Biochemist: What is the starting design, and how does it sit?

Structural biologist: It is a nanobody against an antitoxin VbhA domain-containing protein from Suttonella indologenes. All structures and binding effects here come from computation, with nothing measured in a laboratory.

Biochemist: These are the sequences, numbered straight along each chain rather than by an antibody scheme.

Target: MTASPITAKEKRIRLIAVNQVLNVIRGKGYEPSPAMRAAYDRYINGEIEWDMCKELVKKIAAKESQQNKSISGK

Starting nanobody: EVQLQASGGGLVQAGGSLRLSCAASRSLSSFFYVGWYRQAPGKQRELVASISSGGRTYYPDSVKGRFAISRDNAENTVYLQMNSLKPEDTAVYYCNTVDFDGNEFWGQGTQVTVSS

Structure prediction before any mutation:
Amino acid sequence: MTASPITAKEKRIRLIAVNQVLNVIRGKGYEPSPAMRAAYDRYINGEIEWDMCKELVKKIAAKESQQNKSISGK
Amino acid sequence: EVQLQASGGGLVQAGGSLRLSCAASRSLSSFFYVGWYRQAPGKQRELVASISSGGRTYYPDSVKGRFAISRDNAENTVYLQMNSLKPEDTAVYYCNTVDFDGNEFWGQGTQVTVSS
């Protein structure tokens, strides 16, 4: 059976949960990257679940960390 | 549960250096963010350095160029190198983490005192 589209109520709940996480990070002087925000948007829209969203964000962070490192990676 | 142990504080003369350490009980890869805050008596707690899981660092203007945050993933430890210390850097310094669920964890403070 195909998954139903998520309800407007559930989408709102997911948006609030993501904003709570992002507000903590922004209070620390961070803005999530565009790629991270896209992963959160997929969760909000019901395309993925929270555990997969976290794994995607971790993978995005690791990739961005390699792009930001110098040659040695110290 | 996450435990954070901050150490390395002490008394130092102005112009001197100190290196703070924050040892975490979990892999640093489990945190979205690790950072250092300080609080002087009568002041609000303020962020002085942070590093994201993506490796981006942040420093407010008051410490930029003097403080450097780094991490050692093998030792689960985050460092704050503080150079060119000034009396206004005197404070209790706290390390802080945020996991990917948005849960915040704080270490015990370590006192840094900079004498003129």
């Amino acid at each position: 059976m195909t998954a139903s589209p998520i309800t407007a109520k559930e989408k709102r709940i997911r948006l609030i949960a993501v904003n709570q996480v992002l507000n903590v990070i922004r209070g620390k002087g961070y803005e999530p990257s565009p790629a991270m925000r896209a992963a959160y948007d997929r969760y909000i829209n019901g395309e993925i679940e929270w555990d997969m969203c976290k794994e995607l964000v971790k993978k995005i962070a690791a990739k961005e960390s390699q792009q930001n490192k110098s040659i040695s990676g110290k | 549960e996450v435990q954070l142990q901050a150490s390395g504080g002490g008394l130092v003369q102005a112009g001197g250096s100190l290196r703070l350490s924050c040892a975490a009980s979990r892999s640093l890869s489990s945190f979205f963010y690790v950072g250092w805050y300080r609080q002087a008596p009568g002041k609000q707690r303020e962020l002085v350095a942070s590093i994201s899981s993506g490796g981006r660092t942040y420093y407010p203007d008051s410490v930029k160029g003097r403080f450097a945050i780094s991490r050692d993933n093998a030792e689960n430890t985050v460092y704050l190198q503080m150079n060119s210390l000034k009396p206004e850097d005197t404070a209790v310094y706290y390390c802080n983490t945020v996991d990917f669920d948005g849960n915040e964890f704080w270490g015990q403070g370590t006192q840094v005192t900079v004498s003129s």

Structural biologist: The site is mostly helical. The binder's Y37, N96 and E104 make polar contacts with target K28. CDR1 rests on target I25, M36 and V57, CDR2 meets target Y30, S65 and N68, and CDR3 reaches target W50 and K54.

Biochemist: What does V98F do in the binder's CDR3?

Structural biologist: It is predicted to diminish binding sharply. The valine packs against target V24 and I25, whereas the variant has no reliable pose. A phenyl ring may be too bulky there.

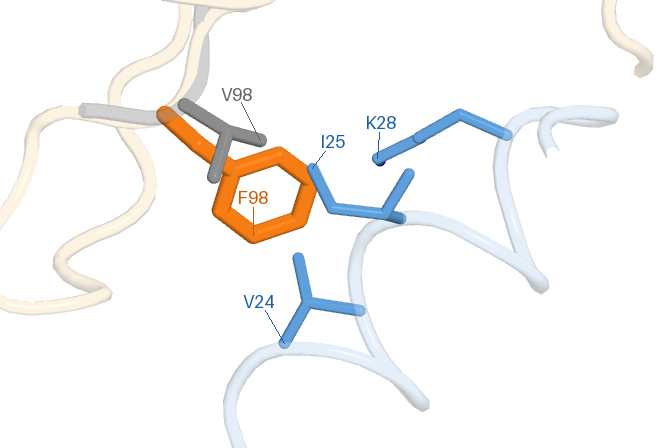
V98F, laid onto the earlier pose near target V24, I25 and K28, with the old side chain gray, the new one orange and target residues blue. Dashes in these pictures mark polar contacts in a single prediction; the discussion ignores those that don't recur across predictions.

Biochemist: And G54S in CDR2 with G102K in CDR3?

Structural biologist: That variant is predicted to bind far worse. The backbone of binder G54 hydrogen-bonds to target S65 and N68, and binder G102 grazes target V21 and V24. Lysine may fit poorly beside those valines, but without a dependable pose neither substitution can be singled out.

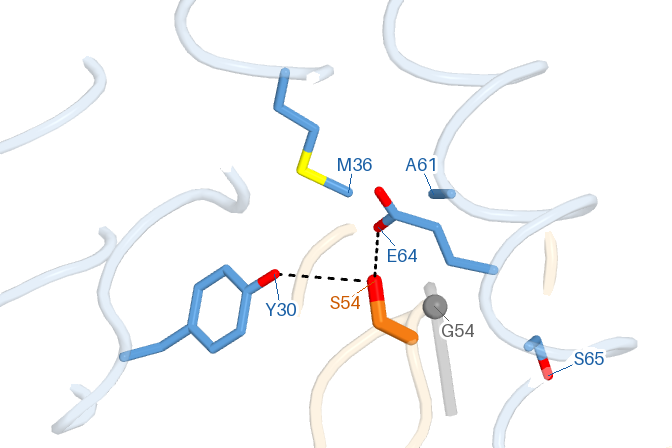
G54S with target Y30, M36, A61, E64 and S65.

Biochemist: What about Y33D in CDR1, together with F100G?

Structural biologist: Predicted binding drops steeply, and the placement becomes uncertain. Binder Y33 lies against target K28 and Y30, and F100 in CDR3 against target K54, V57 and K58. Removing both rings probably sacrifices too much nonpolar packing.

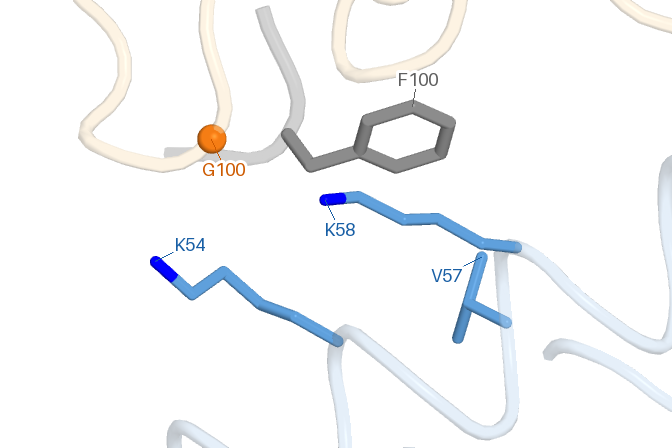
F100G, laid onto the earlier pose near target K54, V57 and K58.

Biochemist: Suppose CDR3 takes F100L and D101F.

Structural biologist: The pair is predicted to diminish binding greatly. Binder D101 hydrogen-bonds to target W50 and forms a salt bridge with target K54. Phenylalanine can do neither, and leucine offers less surface than the ring it replaces. No trustworthy pose emerges to test either explanation.

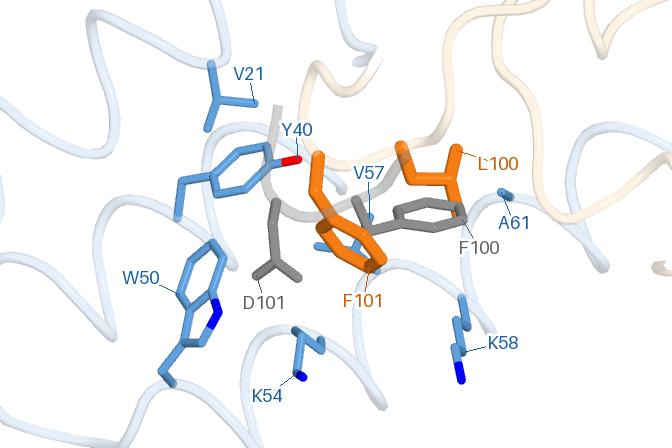
F100L and D101F with target V21, Y40, W50, K54, V57, K58 and A61.

Biochemist: And F100L with G102A?

Structural biologist: This too is predicted to bind much worse, with no settled pose. The binder keeps D101, so the cost may be the lost ring over target V57, a methyl crowding target V21 and V24, or both.

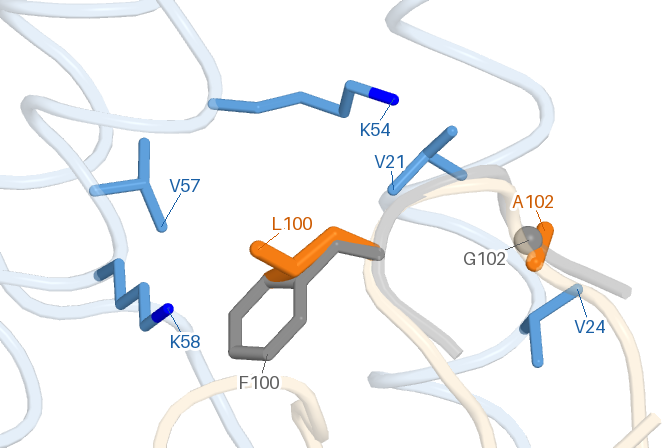
F100L and G102A with target V21, V24, K54, V57 and K58.

Biochemist: How do R56W in CDR2 and N96Y in CDR3 fare?

Structural biologist: They are predicted to diminish binding. Binder R56 packs and hydrogen-bonds with target Y30, while N96 hydrogen-bonds to target K28. Large aromatics could disturb either contact, though the variant's pose is too uncertain to tell.

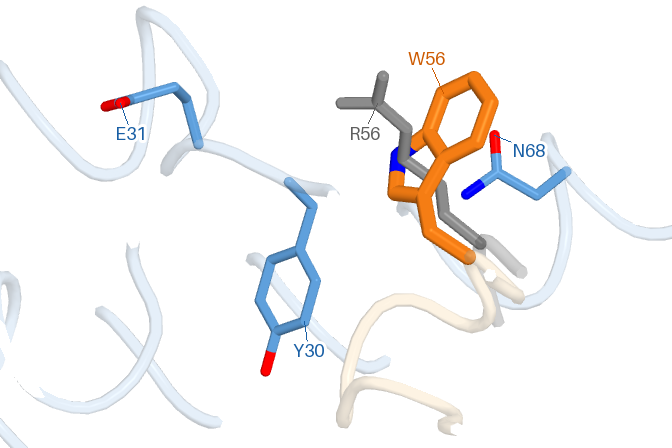
R56W with target Y30, E31 and N68.

Biochemist: What happens with S30D in CDR1 and S52G in CDR2?

Structural biologist: Together they are predicted to boost binding, and this becomes the current lead. Binder S30 has no steady contact, while aspartate brings a complementary charge just within reach of target K58. Glycine gives up the serine's hydrogen bonds to target Y30, but binder F32 now packs against that ring. Charge or extra room could be responsible.

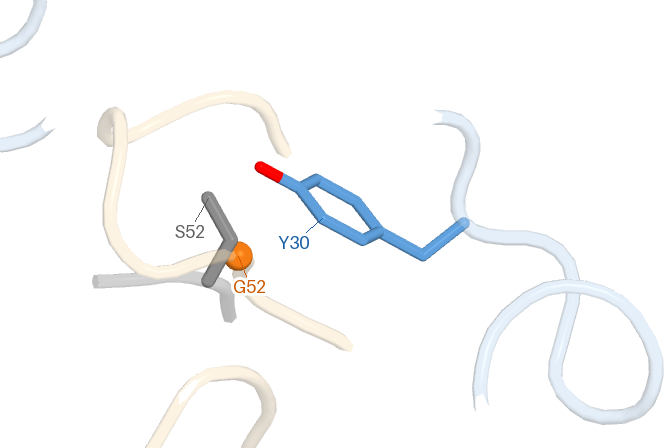
S52G with target Y30.

Biochemist: On that lead, what does F32L do in CDR1?

Structural biologist: Predicted binding is essentially unchanged, so the phenylalanine stays. It touches target V21, I25, Y30, M36, Y40 and V57, whereas leucine keeps only I25 and Y30. New packing by binder L47 on target K28 and binder Y58 on target G29 may compensate.

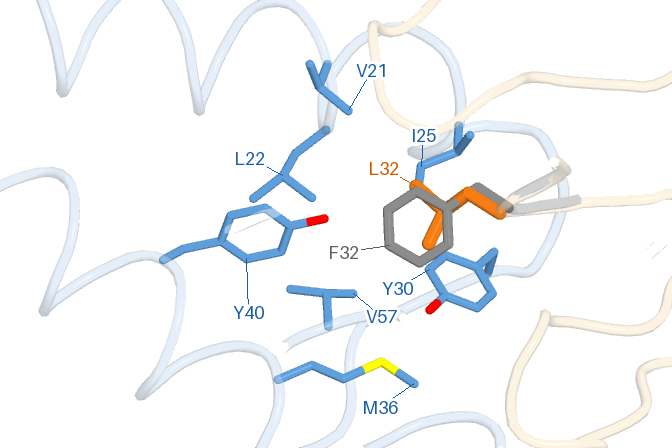
F32L with target V21, L22, I25, Y30, M36, Y40 and V57.

Biochemist: What about S53G and G54D in CDR2?

Structural biologist: The variant is predicted to bind better and takes over as the current lead. Binder position 53 only brushes the target, before and after. The aspartate keeps the backbone bonds to target S65 and N68, hydrogen-bonds to target Y30, and packs against Y30 and M36. Those additions may outweigh the like charge of nearby target E64, although the neighboring glycine could also contribute.

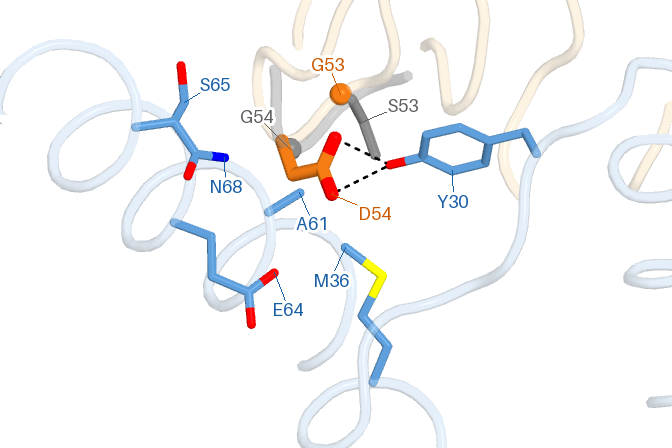
G54D and S53G with target Y30, M36, A61, E64, S65 and N68.

Biochemist: And if that aspartate changes, with D54I?

Structural biologist: It is predicted to bind about equally well, and the lead keeps D54. Isoleucine loses the aspartate's hydrogen bonds but packs against target E64 without repulsion, and binder S50 gains a hydrogen bond to target Y30. Acidity seems optional here.

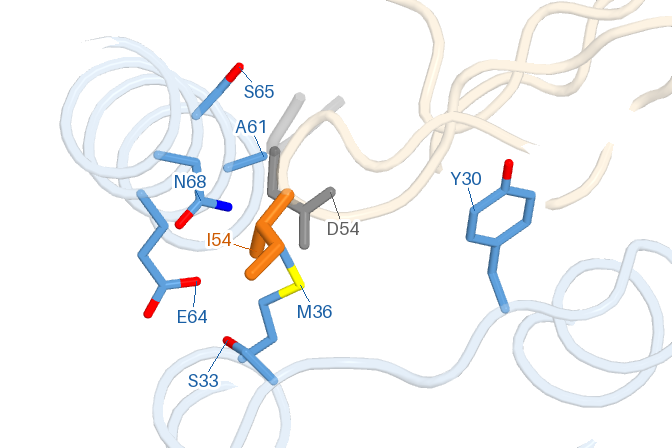
D54I with target Y30, S33, M36, A61, E64, S65 and N68.

Biochemist: What comes of Y33L with G102L?

Structural biologist: Binding is predicted to fall sharply. Binder L33 adds target I25 and Y30 to the tyrosine's contact with K28, and binder L102 presses on target V21 and V24. However, binder V98 loses target I25, and binder D54 loses its backbone bond to target S65. The added bulk may displace the loops.

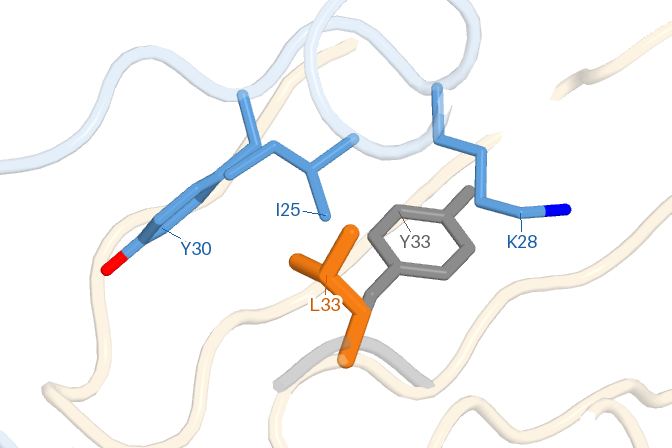
Y33L with target I25, K28 and Y30.

Biochemist: And Y33P with F100W?

Structural biologist: That combination is predicted to bind far worse. Proline still touches target K28, and tryptophan adds target K54 to the contacts with V57 and K58, but binder V98 again leaves target I25. Proline might strain CDR1, or the larger ring might shift CDR3.

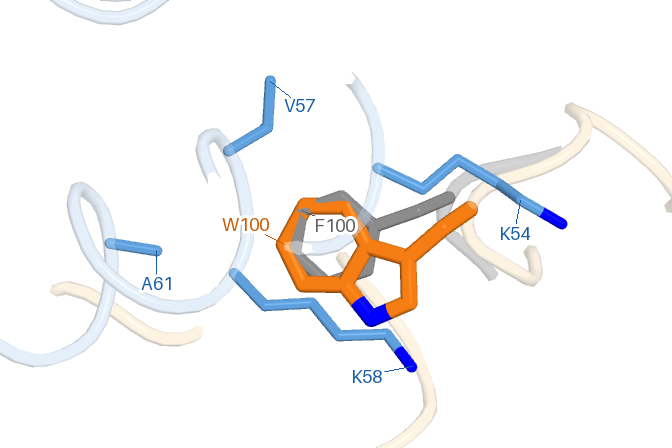
F100W with target K54, V57, K58 and A61.

Biochemist: How about Y33L with G52L?

Structural biologist: A large loss of binding is predicted. Binder L33 packs on target I25 and K28. Binder L52 leans on target Y30, which glycine only skims, and binder D54 loses its contacts with target Y30 and M36. Crowding in CDR2 is plausible, though neither leucine is isolated.

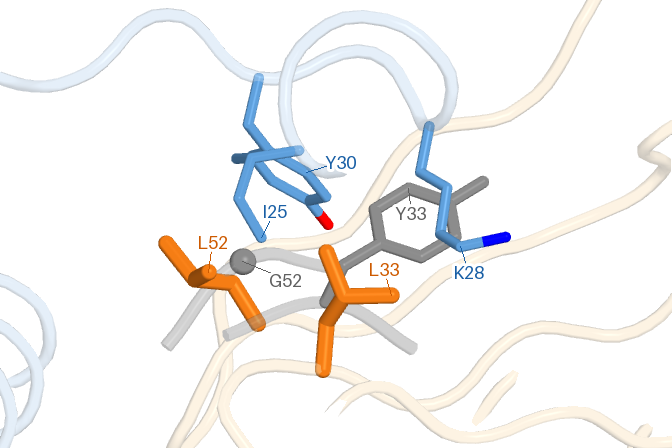
Y33L and G52L with target I25, K28 and Y30.

Biochemist: What does Y33V do alone?

Structural biologist: It is predicted to boost binding, making it the current lead. The tyrosine packs only on target K28, while valine also reaches I25 and Y30. Binder S50 gains a hydrogen bond to the backbone of target K28, and binder F32 regains target V21, though bonds to target S65 are lost. A compact, branched side chain seems to fit well. Leucine makes similar contacts, so its partner substitutions may explain those earlier results.

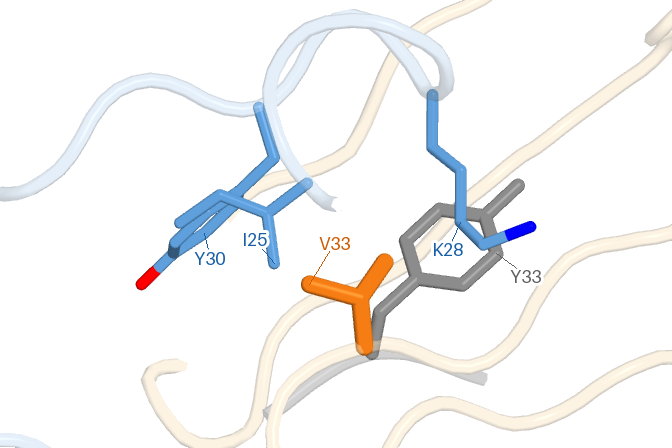
Y33V with target I25, K28 and Y30.

Biochemist: And G52R in CDR2?

Structural biologist: It is predicted to diminish binding severely. Arginine packs against target Y30, but binder V33 loses target I25 and Y30. As with leucine, a large side chain here appears to spoil its neighbors' fit.

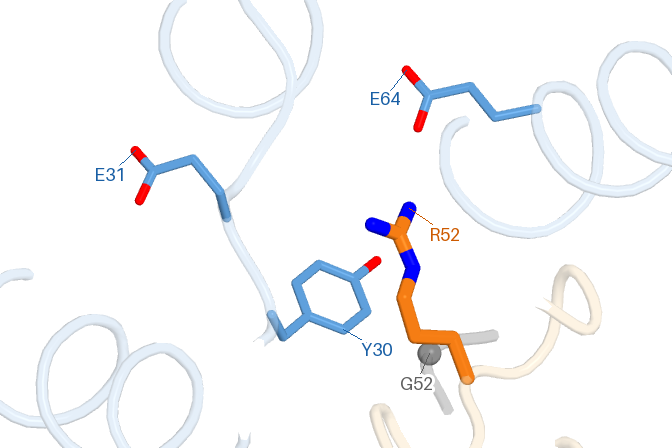
G52R with target Y30, E31 and E64.

Biochemist: What about D101F by itself?

Structural biologist: The variant is predicted to bind much worse. Phenylalanine packs on target W50 and K54, but the hydrogen bond and salt bridge vanish. Nonpolar contact apparently cannot replace them.

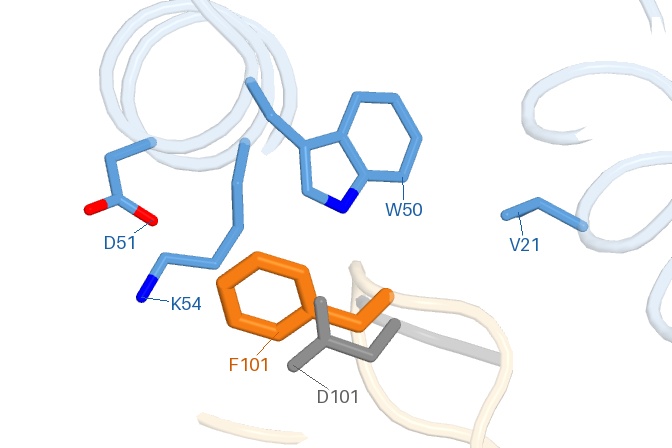
D101F with target V21, W50, D51 and K54.

Biochemist: Which design comes out best overall?

Structural biologist: The lead carrying S30D, Y33V, S52G, S53G and G54D. It is predicted to bind far better than the start, with a confidently modelled interface in which binder D30 forms a salt bridge with target K58.

Final nanobody: EVQLQASGGGLVQAGGSLRLSCAASRSLSDFFVVGWYRQAPGKQRELVASIGGDGRTYYPDSVKGRFAISRDNAENTVYLQMNSLKPEDTAVYYCNTVDFDGNEFWGQGTQVTVSS

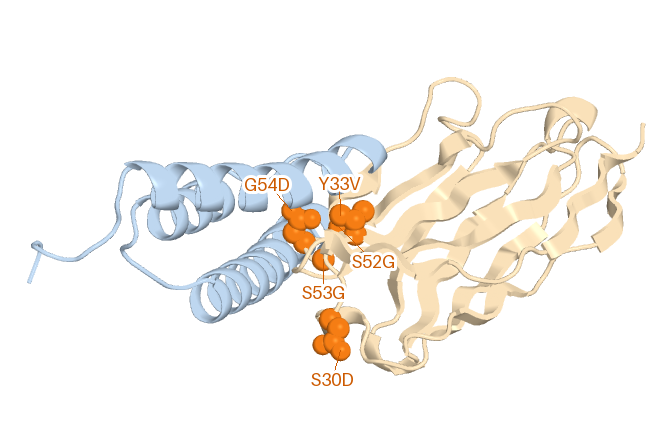
The final complex, with the target pale blue, the binder pale orange and the side chains that differ from the start as orange spheres.

Biochemist: So what does this target want from a binder?

Structural biologist: The predictions favor compact valines at binder positions 33 and 98, against target I25, K28 and V24, and a hydrophobic residue at 32, where phenylalanine and leucine both serve. They favor aspartate at 101 for target W50 and K54, and perhaps at 30 for target K58. Binder Y37, N96 and E104 supply polar partners for target K28. Near target Y30, binder position 52 does best as glycine, while 54 accepts aspartate or isoleucine.

The predictions argue against bulk at binder positions 52 and 98 and against losing the charge at 101. Keeping binder F100 and G102 also looks prudent, although both are only ever changed alongside other substitutions.